Researcher: The target is a GIY-YIG domain-containing protein from the Terrabacteria group.

Target sequence: MNTVLHYVYIVRCVDDTLYTGYATDVARRVATHNAGKGARYTRARLPVELLASWEFATKNEALRIEYALKRWSRRQKLLLIETPTLITLLTAPQANEVE

Starting nanobody, numbered sequentially: EVQLVESGGGLVQPGGSLRLSCAASGRTDTVLQMAWFRQAPGQEREFVAGIIIVFRIQLYADSVRGRFTNSRDNSKNTLYLQMNSLRAEDTAVYYCAALKRLIVDLSEIPGGVDYWGQGTLVTVSS

Folding the sequences together gives this model.
């Protein structure tokens, strides 16, 4: 039984900007970026350095989180990297939250 | 440094409502999380409600969920606690708290509080 896990990751580019991506193998994806075969954004800003990654059981959940993180500010991403467990509030908001 | 000033406490009948305010001043740009705590006579301070400011994530203790609403006015650096359907067990001194780091686990928040207000008394009595 093979379980495929899904990751959302953040890398730092050479110009100190952050890039958010999705992969099933983060180390391989980062190597692809650094070989110049990744996204257009990162190809112009090599090398990239992995700062953080998060594991998800389903692709749909991972892609939803990647989508949200891509719209976050640099400050929000850095706070998430410093407090990785914060991601749990984004994937499954507590039942006692009030809007 | 950060200063916190609570207001809005008072005497209210069971079933009534009250709104608390906490005005923050000073180096408020360093504050990442704010919270309300309360302390009844003979009890330890307990977490009531909190907000992770930059993500606008609200956190509530089970005992107040559905009755209390935490909100923040970014332009005034003011945290509010709207308390509805008040009960005798809600009687306590309510404290505003500010944190310079994010704490997700509610049980760990008290240990991470950097600044406390002086408190405002809420009495729920017939």
């Amino acid at each position: 039984m093979n379980t495929v896990l899904h990751y959302v990751y953040i890398v730092r580019c050479v110009d100190d900007t952050l890039y958010t991506g999705y992969a099933t193998d983060v180390a391989r994806r980062v190597a692809t970026h650094n070989a110049g075969k990744g996204a257009r954004y990162t190809r112009a800003r090599l090398p990239v350095e992995l700062l953080a990654s998060w594991e998800f059981a389903t692709k749909n959940e991972a892609l939803r989180i990647e989508y949200a993180l891509k719209r976050w500010s640099r400050r929000q991403k850095l706070l998430l990297i410093e407090t990785p467990t914060l991601i749990t509030l984004l994937t499954a908001p507590q039942a006692n939250e009030v809007e | 440094e950060v200063q916190l000033v609570e207001s809005g406490g008072g005497l209210v009948q069971p079933g009534g409502s009250l709104r608390l305010s906490c005005a923050a001043s000073g180096r408020t740009d360093t504050v990442l999380q704010m919270a309300w705590f309360r302390q009844a006579p003979g009890q330890e301070r307990e977490f009531v409600a909190g907000i992770i400011i930059v993500f606008r994530i609200q956190l509530y203790a089970d005992s107040v969920r559905g009755r209390f609403t935490n909100s923040r006015d970014n332009s005034k650096n003011t945290l509010y606690l709207q308390m509805n359907s008040l009960r005798a067990e809600d009687t306590a001194v309510y404290y505003c708290a500010a944190l310079k780091r994010l704490i997700v686990d509610l049980s760990e928040i008290p240990g991470g509080v950097d600044y406390w207000g002086q408190g405002t008394l809420v009495t729920v009595s017939s």

Modeller: Every structure and effect on binding here is a computational prediction, not a measurement.

Researcher: Binder Arg56, in CDR2, has no steady target contact. Will arginine 56 to glycine strengthen engagement?

Modeller: No, weaker binding is predicted, with no reliable pose. Contacts don't explain this, though glycine may loosen the loop.

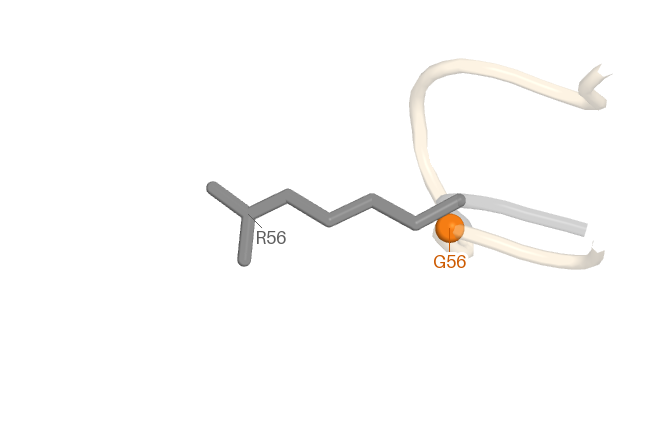
Arginine 56 to glycine, with old side chains gray, new ones orange and target residues blue, though none is close enough to appear here. These views use one predicted model apiece and draw its polar contacts as dashes; the text goes by what most predictions agree on, which may be fewer bonds.

Researcher: In CDR3, Val104 rests against target Leu86 and Leu89. Should I expect valine 104 to phenylalanine to boost binding?

Modeller: No, expect a decline. No convincing pose emerges, perhaps because the ring is too bulky for this helical patch.

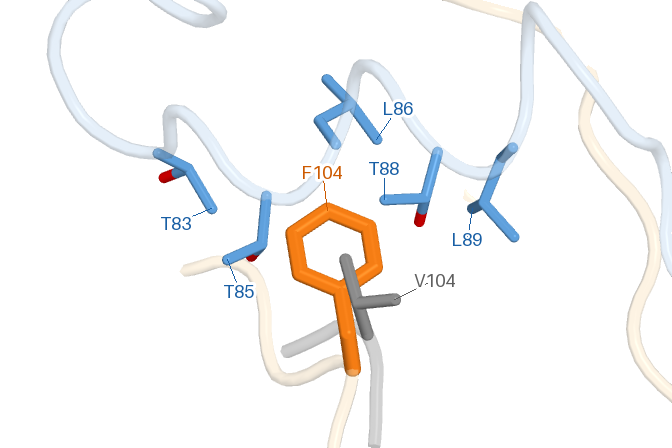
Valine 104 to phenylalanine, overlaid on the parent's pose near target Leu86 and Leu89.

Researcher: Would a variant with valine 54 to aspartate, glutamine 58 to arginine and leucine 106 to valine be preferred? Val54 touches target Gln76 and Leu79, Gln58 grazes target Glu97, and Leu106 has no steady contact.

Modeller: Yes, it is predicted to bind better and becomes the parent. Asp54 keeps a backbone hydrogen bond to target Gln76 and gains a salt bridge to target Arg75, while Arg58 forms one with target Glu99. Complementary charges probably help, though no substitution is isolated.

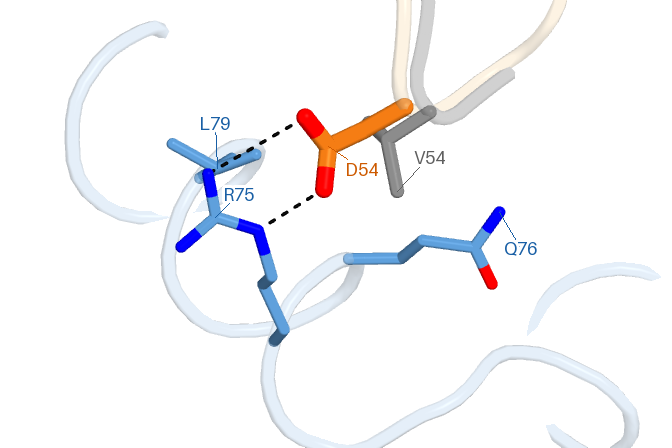
Valine 54 to aspartate, beside target Arg75, Gln76 and Leu79.

Researcher: How do leucine 32 to glutamate, phenylalanine 55 to serine, isoleucine 57 to asparagine and valine 104 to alanine affect the bound state? Together, the old residues cover target Trp72, Leu79, Leu86 and Leu89.

Modeller: It is greatly destabilised in the prediction, with no dependable pose. Smaller or polar replacements probably leave that hydrophobic surface poorly covered.

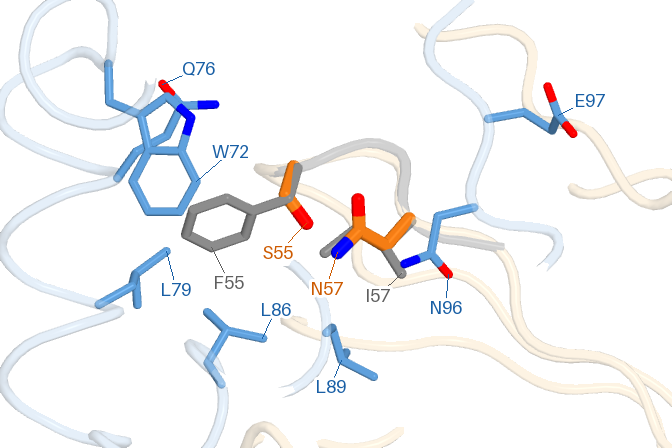
Phenylalanine 55 to serine and isoleucine 57 to asparagine, overlaid on the parent's pose near target Trp72, Leu86 and Leu89.

Researcher: In this parent, Arg56 lies against target Glu99. Will arginine 56 to glycine strengthen engagement now?

Modeller: Yes, stronger binding is predicted, and this becomes the parent. Gly56 hydrogen-bonds to target Glu99, backbone to backbone. The same substitution hurt earlier, so context matters: perhaps Arg58 now holds the target's tail close enough for that pairing.

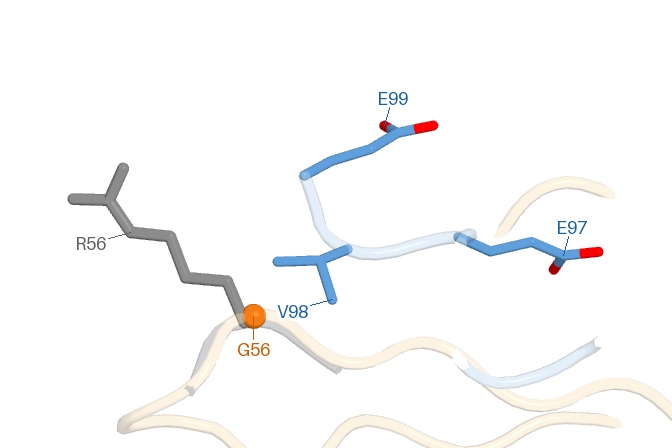
Arginine 56 to glycine, beside target Glu97, Val98 and Glu99.

Researcher: Should I expect a boost from phenylalanine 55 to tryptophan, glycine 56 to proline and arginine 58 to leucine? Phe55 contacts target Trp72, Gln76, Leu79 and Leu86; the others meet target Glu99.

Modeller: No, expect a steep decline, without a credible pose. Proline cannot donate a backbone hydrogen bond, leucine lacks the charge and tryptophan may crowd the site; any could contribute.

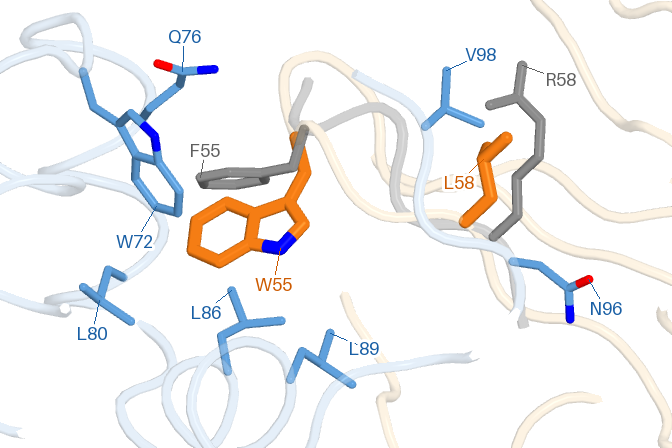
Phenylalanine 55 to tryptophan and arginine 58 to leucine, near target Trp72, Leu86 and Val98.

Researcher: Would leucine 32 to tryptophan, glycine 56 to lysine and arginine 58 to glycine be preferred? Leu32, in CDR1, brushes target Arg75 and Leu79; the others contact target Glu99.

Modeller: No, the parent is predicted to bind far better, and the variant finds no reliable pose. Moving the positive charge to position 56 may spoil the fit, as may the bulky tryptophan.

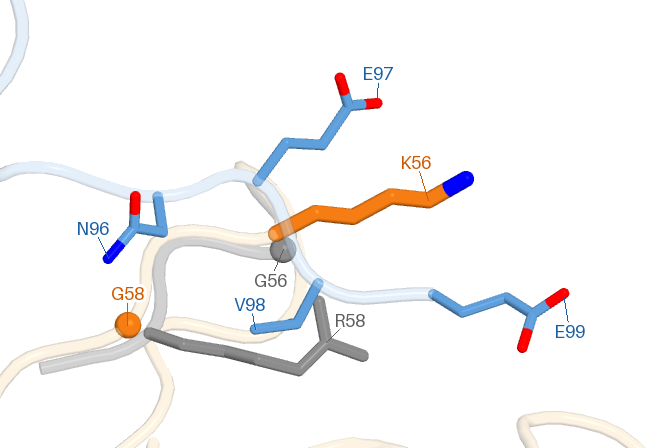
Arginine 58 to glycine and glycine 56 to lysine, near target Glu97 and Glu99.

Researcher: How would you characterise methionine 34 to glutamine, isoleucine 51 to tyrosine, isoleucine 52 to leucine and proline 110 to leucine? Only Ile52 reaches the target, grazing Leu86 and Leu89.

Modeller: The modelled bound state is stabilised, making this the parent. Tyr51 just reaches target Glu99, Leu52 keeps the same light contacts, and binder Tyr60 loses target Glu97. These contacts don't explain the gain.

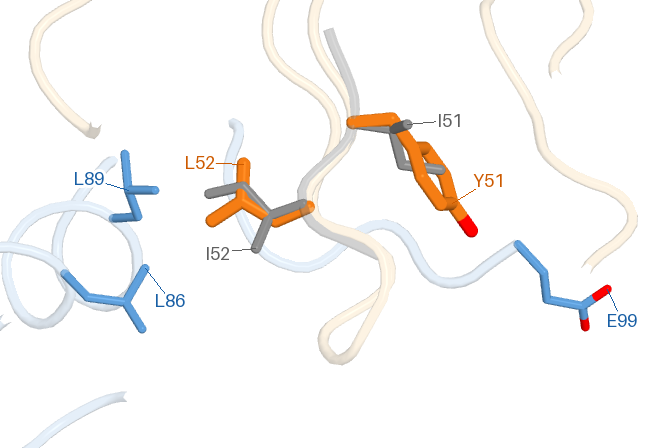
Isoleucine 52 to leucine and isoleucine 51 to tyrosine, near target Leu86, Leu89 and Glu99.

Researcher: Asp54 pairs with target Arg75. Will aspartate 54 to tryptophan strengthen engagement?

Modeller: No, predicted binding weakens. Tryptophan still lies against target Arg75 and Leu79 and keeps the backbone bond to Gln76, but the salt bridge disappears. This lone substitution suggests that charge matters more here than bulk.

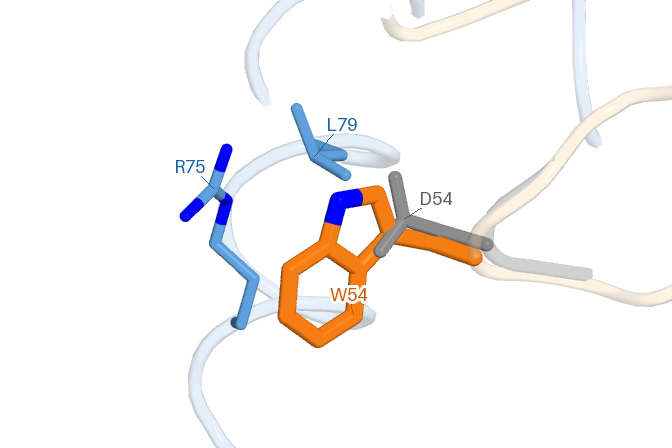
Aspartate 54 to tryptophan, beside target Arg75 and Leu79.

Researcher: Should I expect a boost from leucine 52 to phenylalanine, aspartate 54 to valine, arginine 58 to threonine and isoleucine 103 to valine? Leu52 grazes the target's leucines, Asp54 and Arg58 meet its Arg75 and Glu99, and Ile103 has no steady contact.

Modeller: No, expect a large decline. Phe52 settles against target Leu89, but binder Leu59 and Val104 leave it. Losing both the salt bridge and the Glu99 contact probably outweighs the new packing.

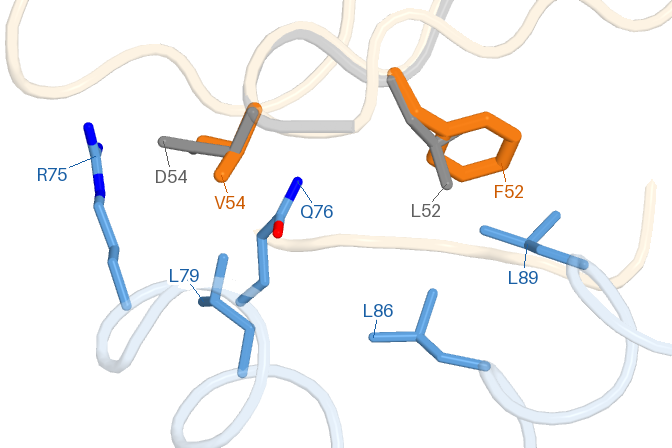
Aspartate 54 to valine and leucine 52 to phenylalanine, near target Arg75 and Leu89.

Researcher: Would tyrosine 51 to tryptophan, glycine 56 to glutamate, leucine 102 to serine and valine 104 to threonine be preferred? The first two skim the target's tail, Leu102 brushes its Leu86, and Val104 contacts its Thr85, Leu86 and Leu89.

Modeller: No, the prediction strongly favours the parent. The pose shifts, Thr104 hydrogen-bonds to target Thr88, and positions 51 and 56 lose contact. The acidic tail may repel Glu56.

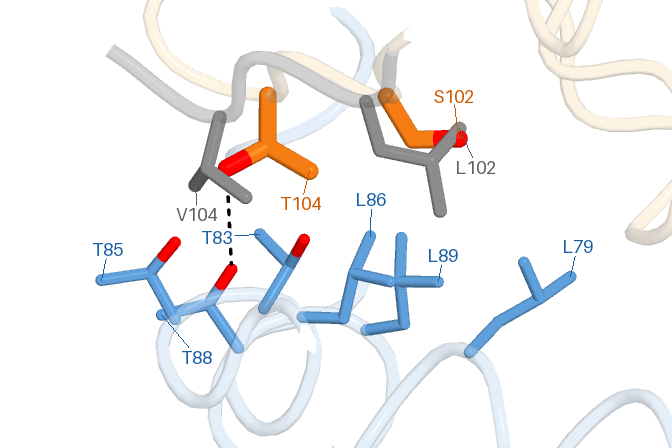
Valine 104 to threonine and leucine 102 to serine, near target Leu86, Thr88 and Leu89.

Researcher: What is the impact of tyrosine 51 to serine, phenylalanine 55 to serine and glycine 56 to alanine? Phe55 sits among target Trp72, Leu79 and Leu86; the others skim the tail.

Modeller: The computed bound state is greatly destabilised, with no settled pose. Losing the ring at 55 is a plausible cause, though it is never changed alone.

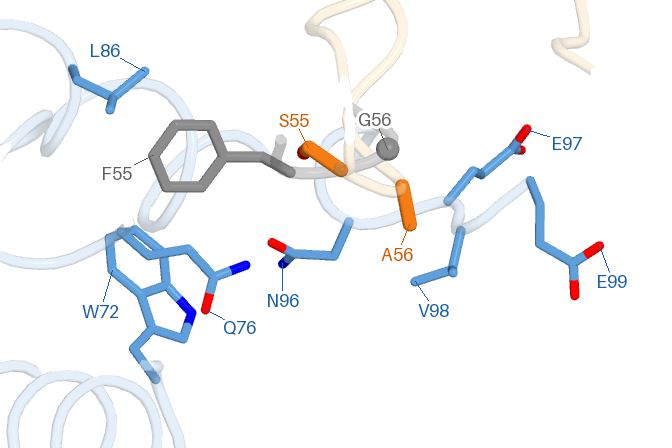
Phenylalanine 55 to serine and glycine 56 to alanine, overlaid on the parent's pose near target Trp72 and Glu99.

Researcher: Will tyrosine 51 to isoleucine, aspartate 54 to valine and valine 106 to leucine strengthen engagement? Tyr51 grazes target Glu99, Asp54 pairs with target Arg75, and Val106 has no steady contact.

Modeller: No, much weaker binding is predicted. These starting residues return without the salt bridge, a likely cost, and binder Leu59 slips off target Leu89.

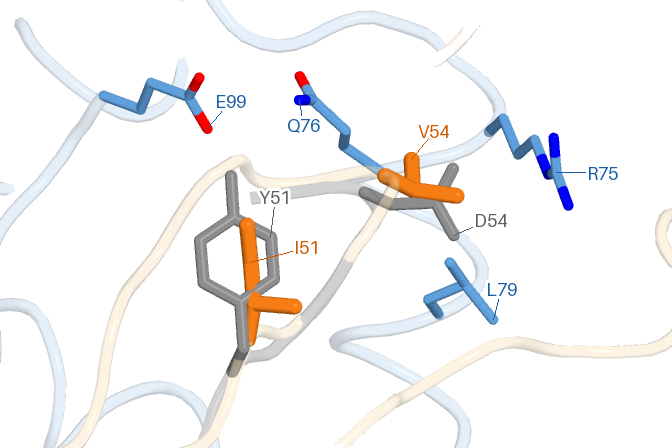
Aspartate 54 to valine and tyrosine 51 to isoleucine, near target Arg75 and Glu99.

Researcher: Should I expect a boost from leucine 52 to methionine, aspartate 54 to tyrosine and valine 104 to alanine? Asp54 meets target Arg75; the others touch target Leu86 and Leu89, Leu52 only lightly.

Modeller: No, expect a sharp decline. Met52 packs more closely, but Ala104 loses target Thr85 and Leu86. Tyr54 hydrogen-bonds to target Arg75, probably a poor replacement for a charge pair.

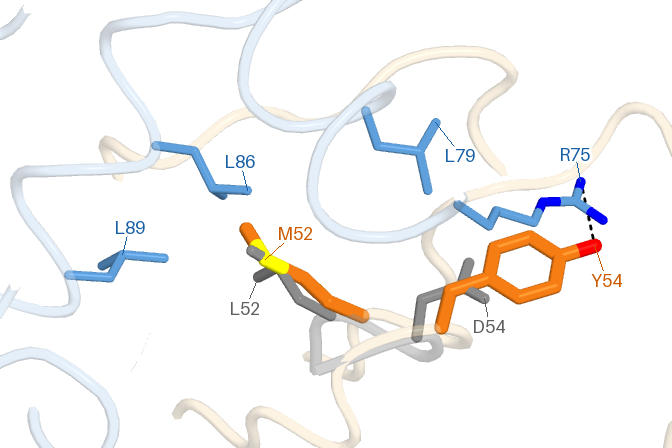
Aspartate 54 to tyrosine and leucine 52 to methionine, near target Arg75, Leu86 and Leu89.

Researcher: Would aspartate 54 to valine, arginine 58 to glutamine and isoleucine 103 to threonine be preferred? The first two contact target Arg75 and Glu99; Ile103 has no steady partner.

Modeller: No, the parent is predicted to bind far better. Gln58 only brushes target Ala95, and binder Val104 loses target Thr85 and Leu86. Removing both charges is again the likely cause.

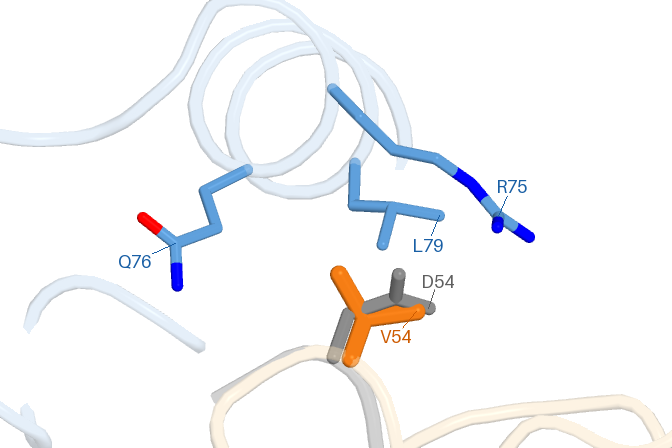
Aspartate 54 to valine, beside target Arg75, Gln76 and Leu79.

Researcher: How do isoleucine 57 to leucine, arginine 58 to proline and valine 104 to methionine affect the bound state? Ile57 and Val104 share target Leu89, while Arg58 meets target Glu99.

Modeller: It is strongly destabilised in the model, and the pose moves. Met104 retains target Leu86 and Leu89, but Leu57 only grazes Leu89 and Pro58 loses contact. Proline may also distort CDR2.

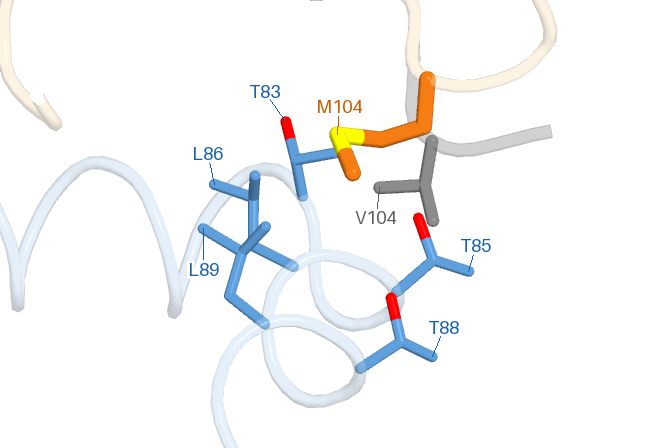
Valine 104 to methionine, beside target Thr85, Leu86 and Leu89.

Researcher: Will leucine 32 to valine, tyrosine 51 to tryptophan and isoleucine 57 to leucine strengthen engagement? They touch target Leu79, Glu99 (lightly) and Leu89, respectively.

Modeller: No, predicted binding falls steeply. Leu57 keeps target Leu89 and adds Glu97, but Val32 makes only glancing contact, Trp51 loses touch and binder Leu59 leaves Leu89. Side-chain shape seems to matter even in conservative substitutions.

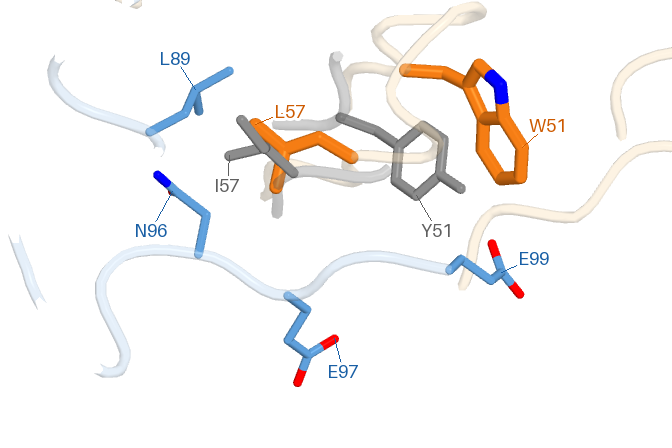
Isoleucine 57 to leucine and tyrosine 51 to tryptophan, near target Leu89, Glu97 and Glu99.

Researcher: Which design is best overall?

Modeller: The current parent, carrying Gln34, Tyr51, Leu52, Asp54, Gly56, Arg58, Val106 and Leu110. It is predicted to bind far better than the start, with moderate confidence in its interface.

Final sequence: EVQLVESGGGLVQPGGSLRLSCAASGRTDTVLQQAWFRQAPGQEREFVAGYLIDFGIRLYADSVRGRFTNSRDNSKNTLYLQMNSLRAEDTAVYYCAALKRLIVDVSEILGGVDYWGQGTLVTVSS

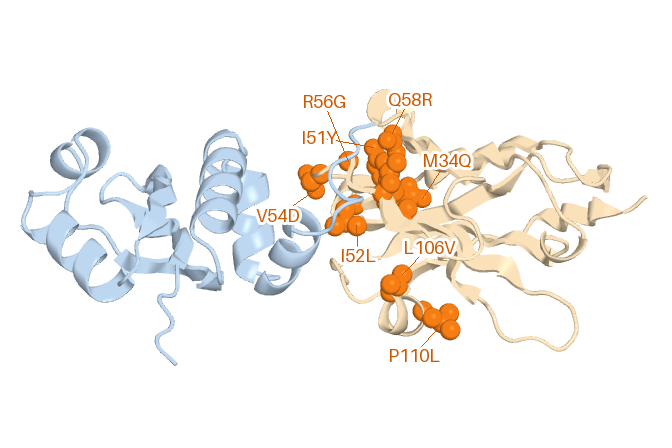
The final complex, with the target pale blue, the binder pale orange and substituted side chains as orange spheres.

Researcher: What does this target want from a binder?

Modeller: The predictions favour hydrophobic cover for its helices, flanked by complementary charges. Binder Phe55 sits among target Trp72, Gln76, Leu79 and Leu86, while binder Leu32 covers Leu79, and Ile57, Leu59 and Val104 gather on Leu89. On one side, binder Asp54 pairs with target Arg75. On the other, binder Arg58 meets target Glu99, with glycine favoured at 56 in that setting.

The predictions disfavour uncharged residues at 54 and an aromatic ring at 104. On weaker evidence from combined substitutions, they also disfavour removing Arg58, placing proline at 56 or 58, and making the hydrophobic contact residues smaller or polar.